# Fitting a nanobody to a helical face of hemagglutinin

An aspartate stands out on a helical face of hemagglutinin from a Porphyromonadaceae bacterium, its negative charge right beside a phenylalanine and a patch of leucines and alanines. The binder is a nanobody, numbered sequentially rather than by an antibody scheme. All structures and outcomes here are model predictions, and experiments might disagree.

Target: MIIKSTNLSKSPLMEFFQVMKLIAGYLGKEDMETLKLAVVATAFLVGFDTLDAAVKQADKSGFTTVKRERDSVRDNTFVGFMEFLRSMTRYPDPDVSEAARRLLFVTEKYGKSIQAMAREQETSILHNWVGDMRQTGNVALLEKLTHLPWIDKIDEENTQYEATHISSTEEKSTYVTGLTDKARKEMQKAFENLCEAINSHAFIDGETPYIGLADKINVEVANAQQLAKSRATLLKNKKKKKQEKQ

Starting nanobody: QVKLEESGGGSVQTGGSLRLTCAASGRTIGLYRMGWFRQAPGKEREFVSGIMRGGTPTGYADSVKGRFTISRDNAKNTVDLQMNSLKPEDTAIYYCAALFDVGGPITVSNADYWGQGTQVTVSS

The predicted pose of the binder on its target:
């Protein structure tokens, strides 16, 4: 069969959407009536318009704005704490300046730009960092600086971001997943029917009129499958590095 | 090639209604995003309404929202524009247009095919 695979089950929604968009564009460069594909191409393009609408509705969620604001507040408070620690290394009392240097050392083990990390990675790192800061030895150092409330405030703001992220995910899971899941299933079925028609006509009428379109479809599916495979490998390696640190 | 023919134009008084029909031939209109456009004397052609291949979503220029309704019937190979509460400012030649592309909504600059137009005149 000249279409080699239609399996996009491992692709995230936006990568699946991009593949369907590219394939729709390739259909536009062909004469669907001459290829005897007009019926299946119409169903495919209707499915694409439905998926396009569902994806655009998901993008306009109000949670995106609140998430961005809470991420910014969290980042500002963390940077403020880091600037405070750096200034306190110059404090005239040696007990205070040494406490600041030790807390900087502990914090810098998590990286110098925690606030610039991906939002979900930052959430997890800040949870671990708050845990370290609340251990007995570090609490004693924070008390010398008389600024334990920084840790409590950063924890509060990290928790508020996390709660907003969970609420955003649950809204997508109850409404947006319902619309986009249905649209994706219908899009995938229309895509499978299109490809089955291409394979059948290529078998009956010869491959030559279909091979150009089939090659383009095969490239896009293969690229998406390779991206999904590469992502799975990267997540596996990140889990191993996190486990080795603990 | 798709060939588009508009009908249903004419003269009405302010507050009246007209229904425009765009009939397509040559190819199925189901392959295309469709739109209505208009051109008043001395002005540039402007977007009025658009409709996706499955009949939704639909789009409207701000000046016609709530008064105009676009619909399509892929089995009859037609696109309709129901125009209610007509105003003298709606006086124009109305054009049907078709777009195959998937990169965005239909516009004056990206439409692939145009009809010849039908005159709508709204008198005071």
């Amino acid at each position: 069969m000249i279409i080699k695979s239609t399996n996009l089950s491992k692709s995230p929604l936006m990568e699946f959407f991009q593949v369907m968009k590219l394939i729709a564009g390739y259909l536009g460069k062909e004469d669907m009536e001459t290829l005897k594909l007009a019926v299946v191409a119409t169903a495919f393009l209707v499915g694409f318009d439905t998926l396009d609408a569902a994806v655009k509705q998901a993008d306009k969620s109000g949670f995106t704005t609140v998430k961005r604001e809470r991420d910014s507040v969290r980042d500002n408070t963390f940077v403020g704490f880091m600037e405070f620690l750096r200034s306190m290394t110059r404090y005239p009392d040696p007990d205070v300046s040494e406490a600041a240097r030790r807390l900087l050392f502990v914090t810098e083990k998590y990286g110098k730009s925690i606030q610039a990390m991906a939002r979900e990675q930052e959430t997890s790192i800040l949870h671990n960092w708050v845990g370290d800061m609340r251990q007995t030895g570090n609490v004693a150092l924070l008390e010398k600086l008389t600024h334990l409330p920084w840790i409590d405030k950063i924890d509060e703001e990290n928790t508020q971001y996390e709660a907003t992220h969970i609420s955003s995910t649950e809204e997508k899971s109850t409404y947006v997943t319902g619309l986009t899941d249905k649209a994706r299933k219908e899009m995938q079925k229309a895509f499978e029917n299109l490809c089955e028609a291409i394979n059948s006509h290529a078998f009956i009428d010869g491959e030559t009129p279909y091979i150009g379109l089939a090659d383009k479809i095969n490239v896009e599916v293969a690229n998406a499958q390779q991206l999904a495979k590469s992502r799975a490998t990267l997540l596996k390696n990140k889990k191993k590095k996190k486990q080795e640190k603990q | 090639q798709v060939k588009l023919e508009e009908s249903g134009g004419g003269s009405v008084q302010t507050g009246g209604s007209l229904r425009l029909t765009c009939a397509a031939s040559g190819r199925t209109i189901g392959l295309y995003r469709m739109g209505w456009f208009r051109q008043a004397p001395g002005k540039e052609r402007e977007f009025v309404s658009g409709i996706m291949r499955g009949g939704t979503p639909t789009g409207y220029a701000d000046s016609v929202k709530g008064r105009f309704t676009i619909s399509r019937d892929n089995a009859k190979n037609t696109v309709d524009l129901q125009m209610n509460s007509l105003k003298p400012e709606d006086t124009a030649i109305y054009y049907c247009a078709a777009l195959f592309d998937v990169g965005g909504p239909i516009t004056v600059s990206n439409a692939d095919y145009w009809g010849q137009g039908t005159q709508v005149t709204v008198s005071s």

Each step mutates the reference, the best design so far. Mutated positions always belong to the binder.

## Step 1: T to W at position 28, L to H at 31, R to F at 53

T28 grazes target E33 and T42, while L31 rests on target A41 and T42. R53 lies across target L45 and V46 and forms a salt bridge with D49. Predicted affinity is far lower, and the variant has no reliable pose. Losing the arginine's charge pairing may contribute.

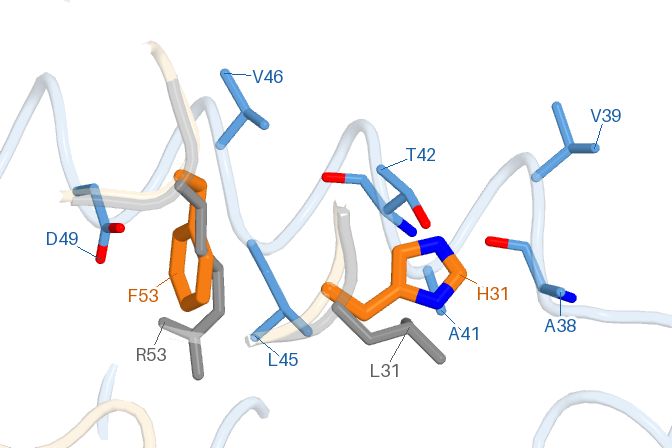
L to H at 31 and R to F at 53, overlaid on the earlier pose near target T42 and D49, with old side chains gray, new ones orange and target residues blue. Here and below, any dashes link polar atoms that lie close in one sampled model; the text goes by what most predictions agree on, which may be fewer bonds.

## Step 2: G to S at position 30, M to N at 52, F to W at 100, V to T at 102

G30 skims target T42, and M52 touches target D49. In CDR3, F100 covers target L27, G28 and L45, and V102 meets A24 and F48. The set is predicted to improve binding and becomes the reference.

S30 hydrogen-bonds to target T42. W100 keeps the hydrophobic contacts and adds a hydrogen bond to the target's A24 backbone, which phenylalanine cannot donate. N52 and T102 stay against target D49 and F48, respectively. The new hydrogen bonds plausibly account for the gain.

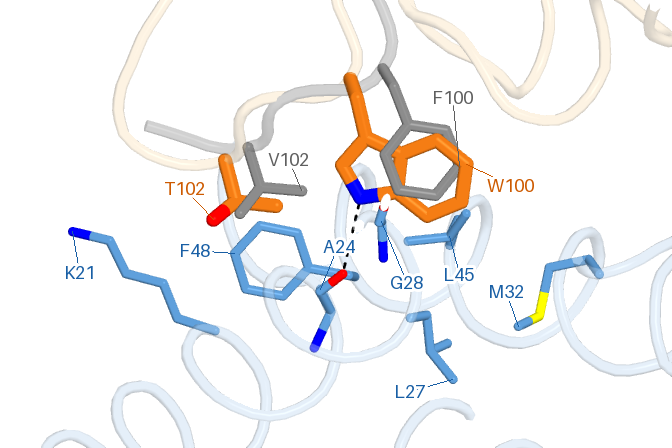
F to W at 100 and V to T at 102, near target A24, L27 and F48.

## Step 3: S to G at position 30, G to E at 54, G to S at 104

S30 bonds to target T42, G54 brushes target V46 and D49, and G104 has no lasting contact. The variant scores below the reference. E54 reaches target V46, but the T42 bond disappears, as do salt bridges from binder R27 and R33. Glutamate may be unwelcome so near target D49.

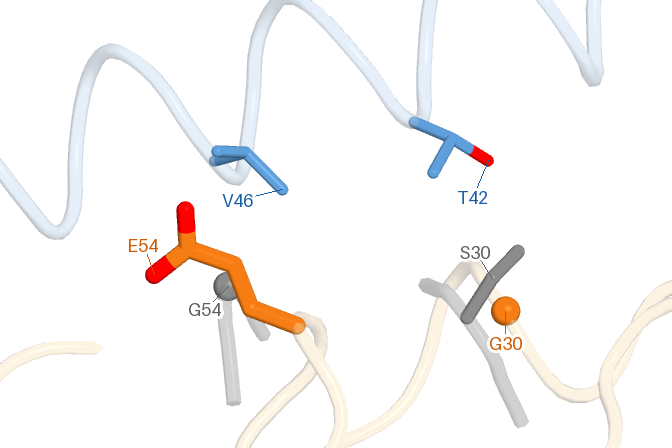
G to E at 54 and S to G at 30, with target V46 and T42.

## Step 4: L to Y at position 31, T to S at 102, G to T at 103

L31 sits among target M32, A41, T42 and L45, T102 touches target F48, and G103 skims target K21. Predicted affinity is about unchanged, so the reference stays. Y31 hydrogen-bonds to target E33, but binder R27 loses its salt bridge to target D31, perhaps an even trade.

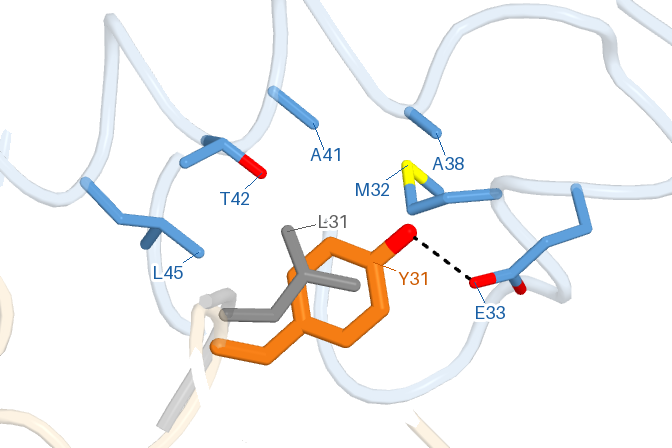
L to Y at 31, among target M32, E33, A38 and L45.

## Step 5: I to L at position 29, L to Q at 99, G to R at 103

Neither I29 nor L99 steadily touches the target, and G103 only grazes its K21. This is a better predicted binder and the new reference. The mutated residues gain no contacts, although binder R27 adds a salt bridge to target E33. The benefit may come from loop shape or added positive charge near an acidic site.

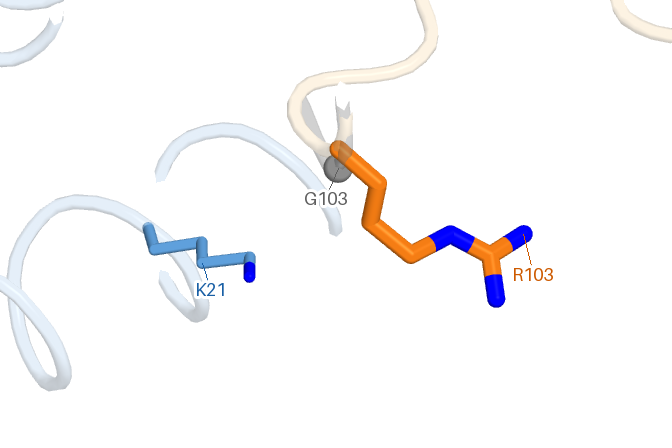
G to R at 103, beside target K21.

## Step 6: G to L at position 26, L to S at 31, T to I at 102, G to F at 104

Both glycines lack steady contacts. L31 rests on target A41 and T42, and T102 on A24 and F48. The combination is computed to be highly unfavorable, and its placement is uncertain. Serine offers less hydrophobic surface, and bulky replacements for glycine could distort the loops.

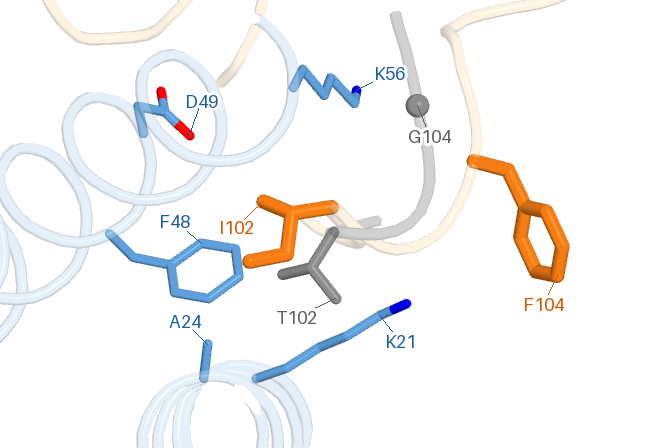
T to I at 102 and G to F at 104, near target F48, D49 and K56.

## Step 7: R to Y at positions 27, 33 and 103, N to Y at 52

R27 pairs with target D31 and E33, and R33 with target D49 and D52. N52 touches target D49, and R103 skims K21. The variant scores far below the reference. Y103 gains contact with target F17, K21 and K56, but neutral tyrosines cannot replace the salt bridges, the likely cost.

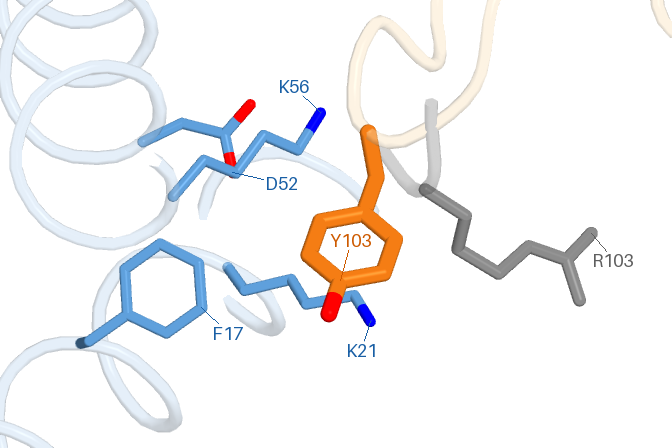
R to Y at 103, with target F17, K21 and K56.

## Step 8: L to I at position 31, T to I at 58, T to A at 102, T to S at 107

L31 contacts target A41 and T42, and T102 contacts A24 and F48. T58 and T107 have no steady partners. Predicted affinity is much lower. I31 trades target A41 for M32 and L45, and binder R53 loses packing against target V46 and D49. These modest shifts do not clearly explain the drop.

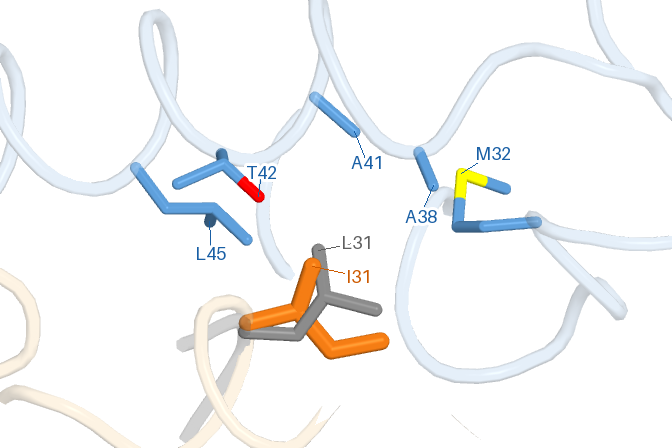
L to I at 31, among target M32, A41, T42 and L45.

## Step 9: R to Y at position 27, R to T at 33, G to P at 54

The arginines hold the target's acidic pairs, D31/E33 and D49/D52, while G54 brushes target V46 and D49. The mutations are predicted to impair binding severely. P54 settles against target V46 and D49, yet the salt bridges from positions 27 and 33 vanish. As in step 7, added packing seems a poor exchange for charge.

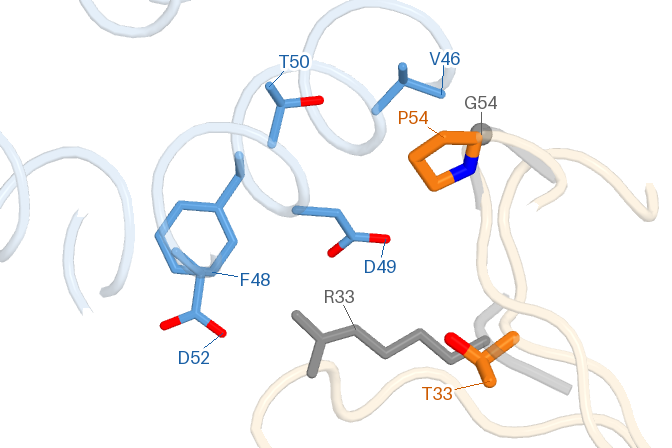
G to P at 54 and R to T at 33, near target V46, D49 and D52.

## Step 10: S to D at position 30, R to L at 33, G to L at 104

S30 bonds to target T42, R33 pairs with target D49 and D52, and G104 has no steady partner. The result is a much poorer predicted binder that the model cannot place with confidence. Adding an acid while removing a base probably suits this acidic surface badly.

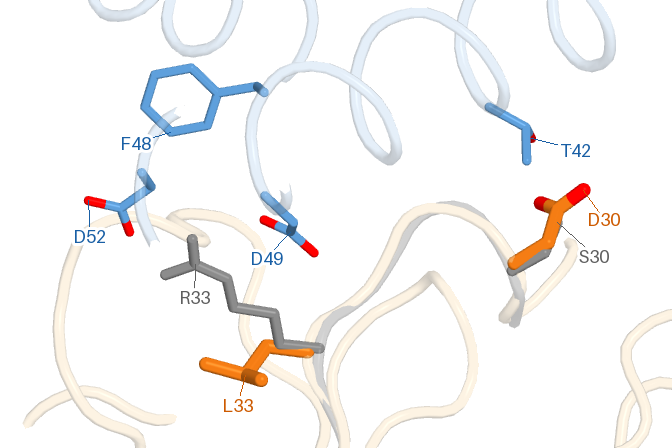
R to L at 33 and S to D at 30, overlaid on the earlier pose near target T42, D49 and D52.

## Step 11: L to Q at position 31, N to H at 52, R to V at 53

L31 lies on target A41 and T42. In CDR2, N52 and R53 converge on target D49. The variant scores far below the reference, with no dependable pose. Valine has neither arginine's reach nor its charge, though the other mutations may share responsibility.

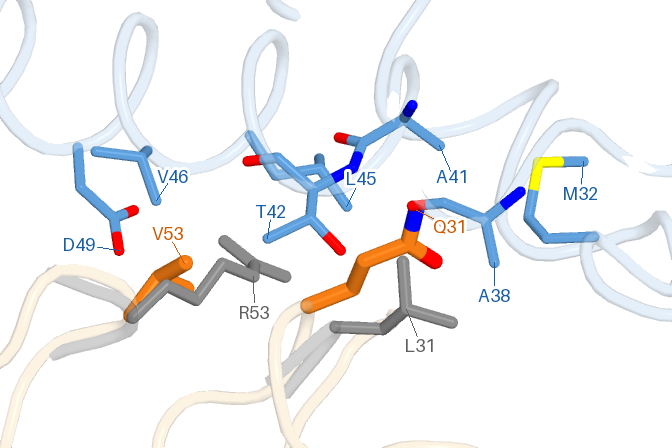
L to Q at 31 and R to V at 53, overlaid on the earlier pose near target T42, L45 and D49.

## Step 12: L to I at position 29, S to G at 30, W to F at 100, T to V at 102

All four return to their starting residues. L29 has no steady contact, S30 bonds to target T42, W100 bonds to the target's A24 backbone, and T102 touches A24 and F48. The reversal is computed to be strongly unfavorable. F100 keeps the hydrophobic packing, but those hydrogen bonds go, along with binder R27's bridge to target E33. This supports the reading of step 2 without isolating any mutation.

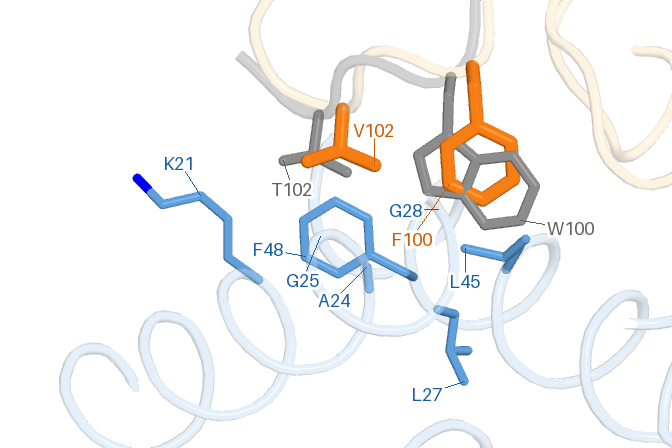
W to F at 100 and T to V at 102, near target A24, L27 and F48.

## Step 13: L to R at position 31, T to N at 102, R to K at 103

L31 meets target A41 and T42, T102 meets A24 and F48, and R103 skims K21. Predicted affinity is far lower. R31 forms a salt bridge with target E33, and N102 bonds to the target's K21 backbone, but binder S30 and W100 lose their hydrogen bonds. The new interactions may pull the loops out of register.

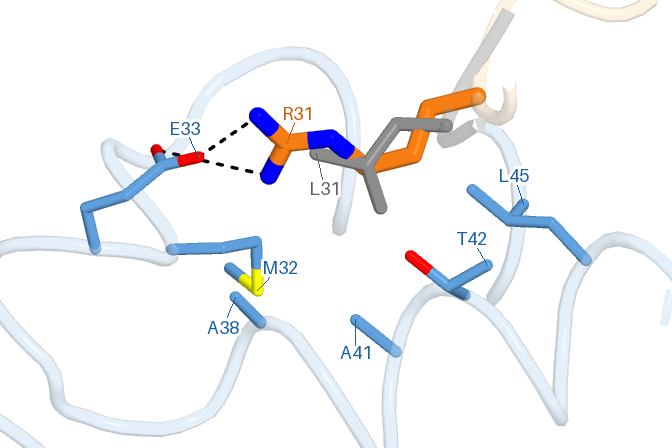
L to R at 31, with target E33, T42 and L45.

## Step 14: S to D at position 30, N to S at 52, R to H at 53

S30 bonds to target T42, N52 touches target D49, and R53 forms a salt bridge there. The set is predicted to impair binding greatly, leaving the pose unresolved. Histidine, shorter and mostly neutral, is probably a weak stand-in for arginine, and D30 brings negative charge.

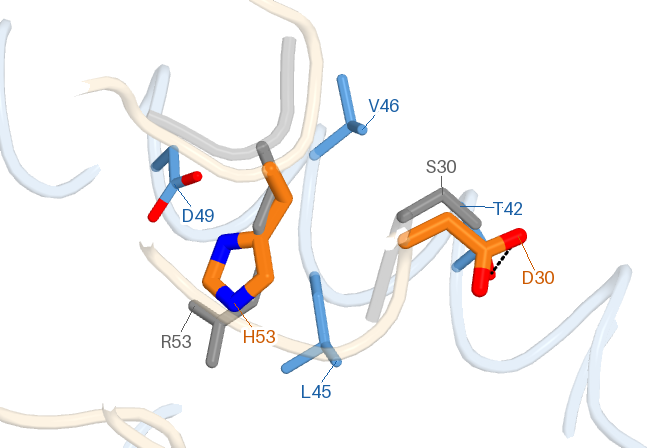
R to H at 53 and S to D at 30, overlaid on the earlier pose near target T42 and D49.

## Step 15: R to K at position 33, D to F at 101, R to G at 103

R33 spans target D49 and D52, D101 has no lasting contact, and R103 grazes target K21. This is a poorer predicted binder. K33 keeps only target D49, and binder R27 lets go of target E33. Retaining a charge at 33 may explain why the loss is milder than with other replacements there.

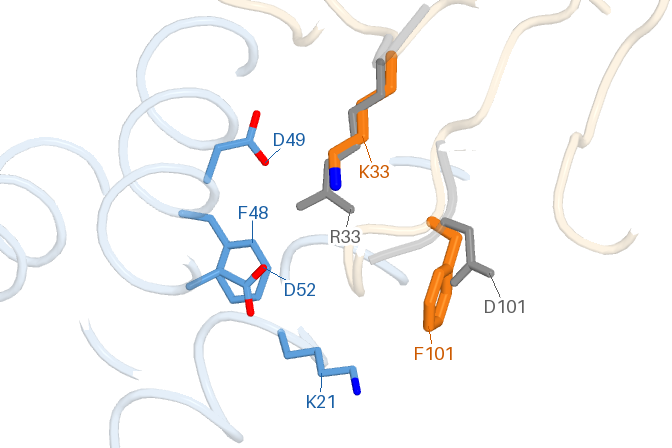
R to K at 33 and D to F at 101, near target F48, D49 and D52.

## Step 16: L to G at position 31, R to N at 53, R to I at 103

L31 covers target A41 and T42, R53 engages L45, V46 and D49, and R103 brushes K21. The variant scores far below the reference and yields no trustworthy pose. Stripping hydrophobic bulk and positive charge together is a plausible cause.

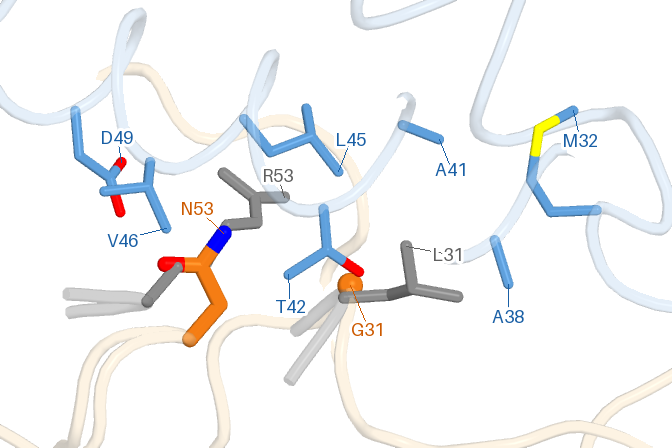
R to N at 53 and L to G at 31, overlaid on the earlier pose near target A41, L45 and D49.

## Step 17: G to R at position 104, I to L at 106, T to S at 107

None of these CDR3 residues steadily touches the target. Predicted affinity is higher, and the variant becomes the reference.

The new side chains also lack steady contacts. Elsewhere, binder T28 reaches target A38 and T102 hydrogen-bonds to target D49, while binder R33 loses its salt bridges and N52 leaves target D49. The gain looks indirect, perhaps from a reshaped loop or extra positive charge.

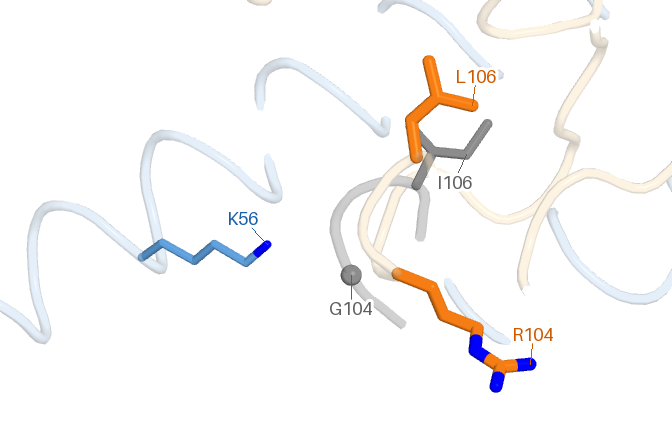
G to R at 104 and I to L at 106, with target K56.

## The final design

The best design carries the mutations of steps 2, 5 and 17. It scores far above the start, with a confidently modelled interface.

Final nanobody: QVKLEESGGGSVQTGGSLRLTCAASGRTLSLYRMGWFRQAPGKEREFVSGINRGGTPTGYADSVKGRFTISRDNAKNTVDLQMNSLKPEDTAIYYCAAQWDTRRPLSVSNADYWGQGTQVTVSS

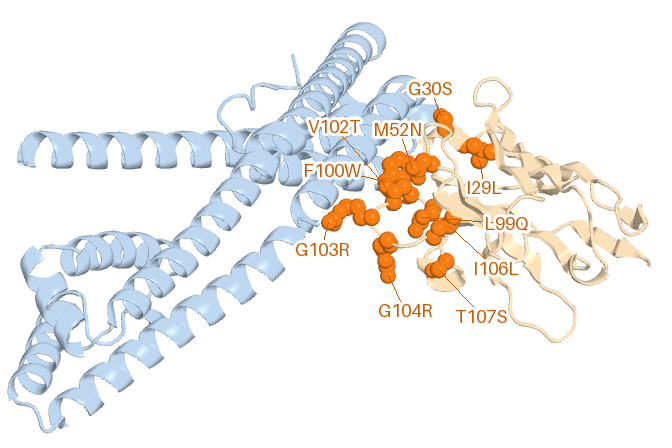
The final complex, target pale blue and binder pale orange, with side chains that differ from the start as orange spheres.

## What this target wants

The predictions favor positive charge facing the target's acids. In the final model, binder R27 pairs with D31 and E33, R53 with D49, and R103 with D52. R103 also lies against target F17, F48 and the like-charged K21.

Between the acids, they favor hydrophobic packing edged with hydrogen bonds. Binder W100 covers target L27, G28 and L45 while bonding to the A24 backbone, and binder L31 fits among target M32, A41, T42 and L45. Small hydroxyl residues suit binder positions 28, 30 and 102, bonding to target E33, T42 and D49, respectively.

They disfavor added acids at binder positions 30 and 54, and above all replacing R53, since every such variant lacks a reliable pose. Variants replacing binder R27 or R33 also score lower, although R33's salt bridges are absent from the final model. Because mutations always come in groups, these preferences remain inferences.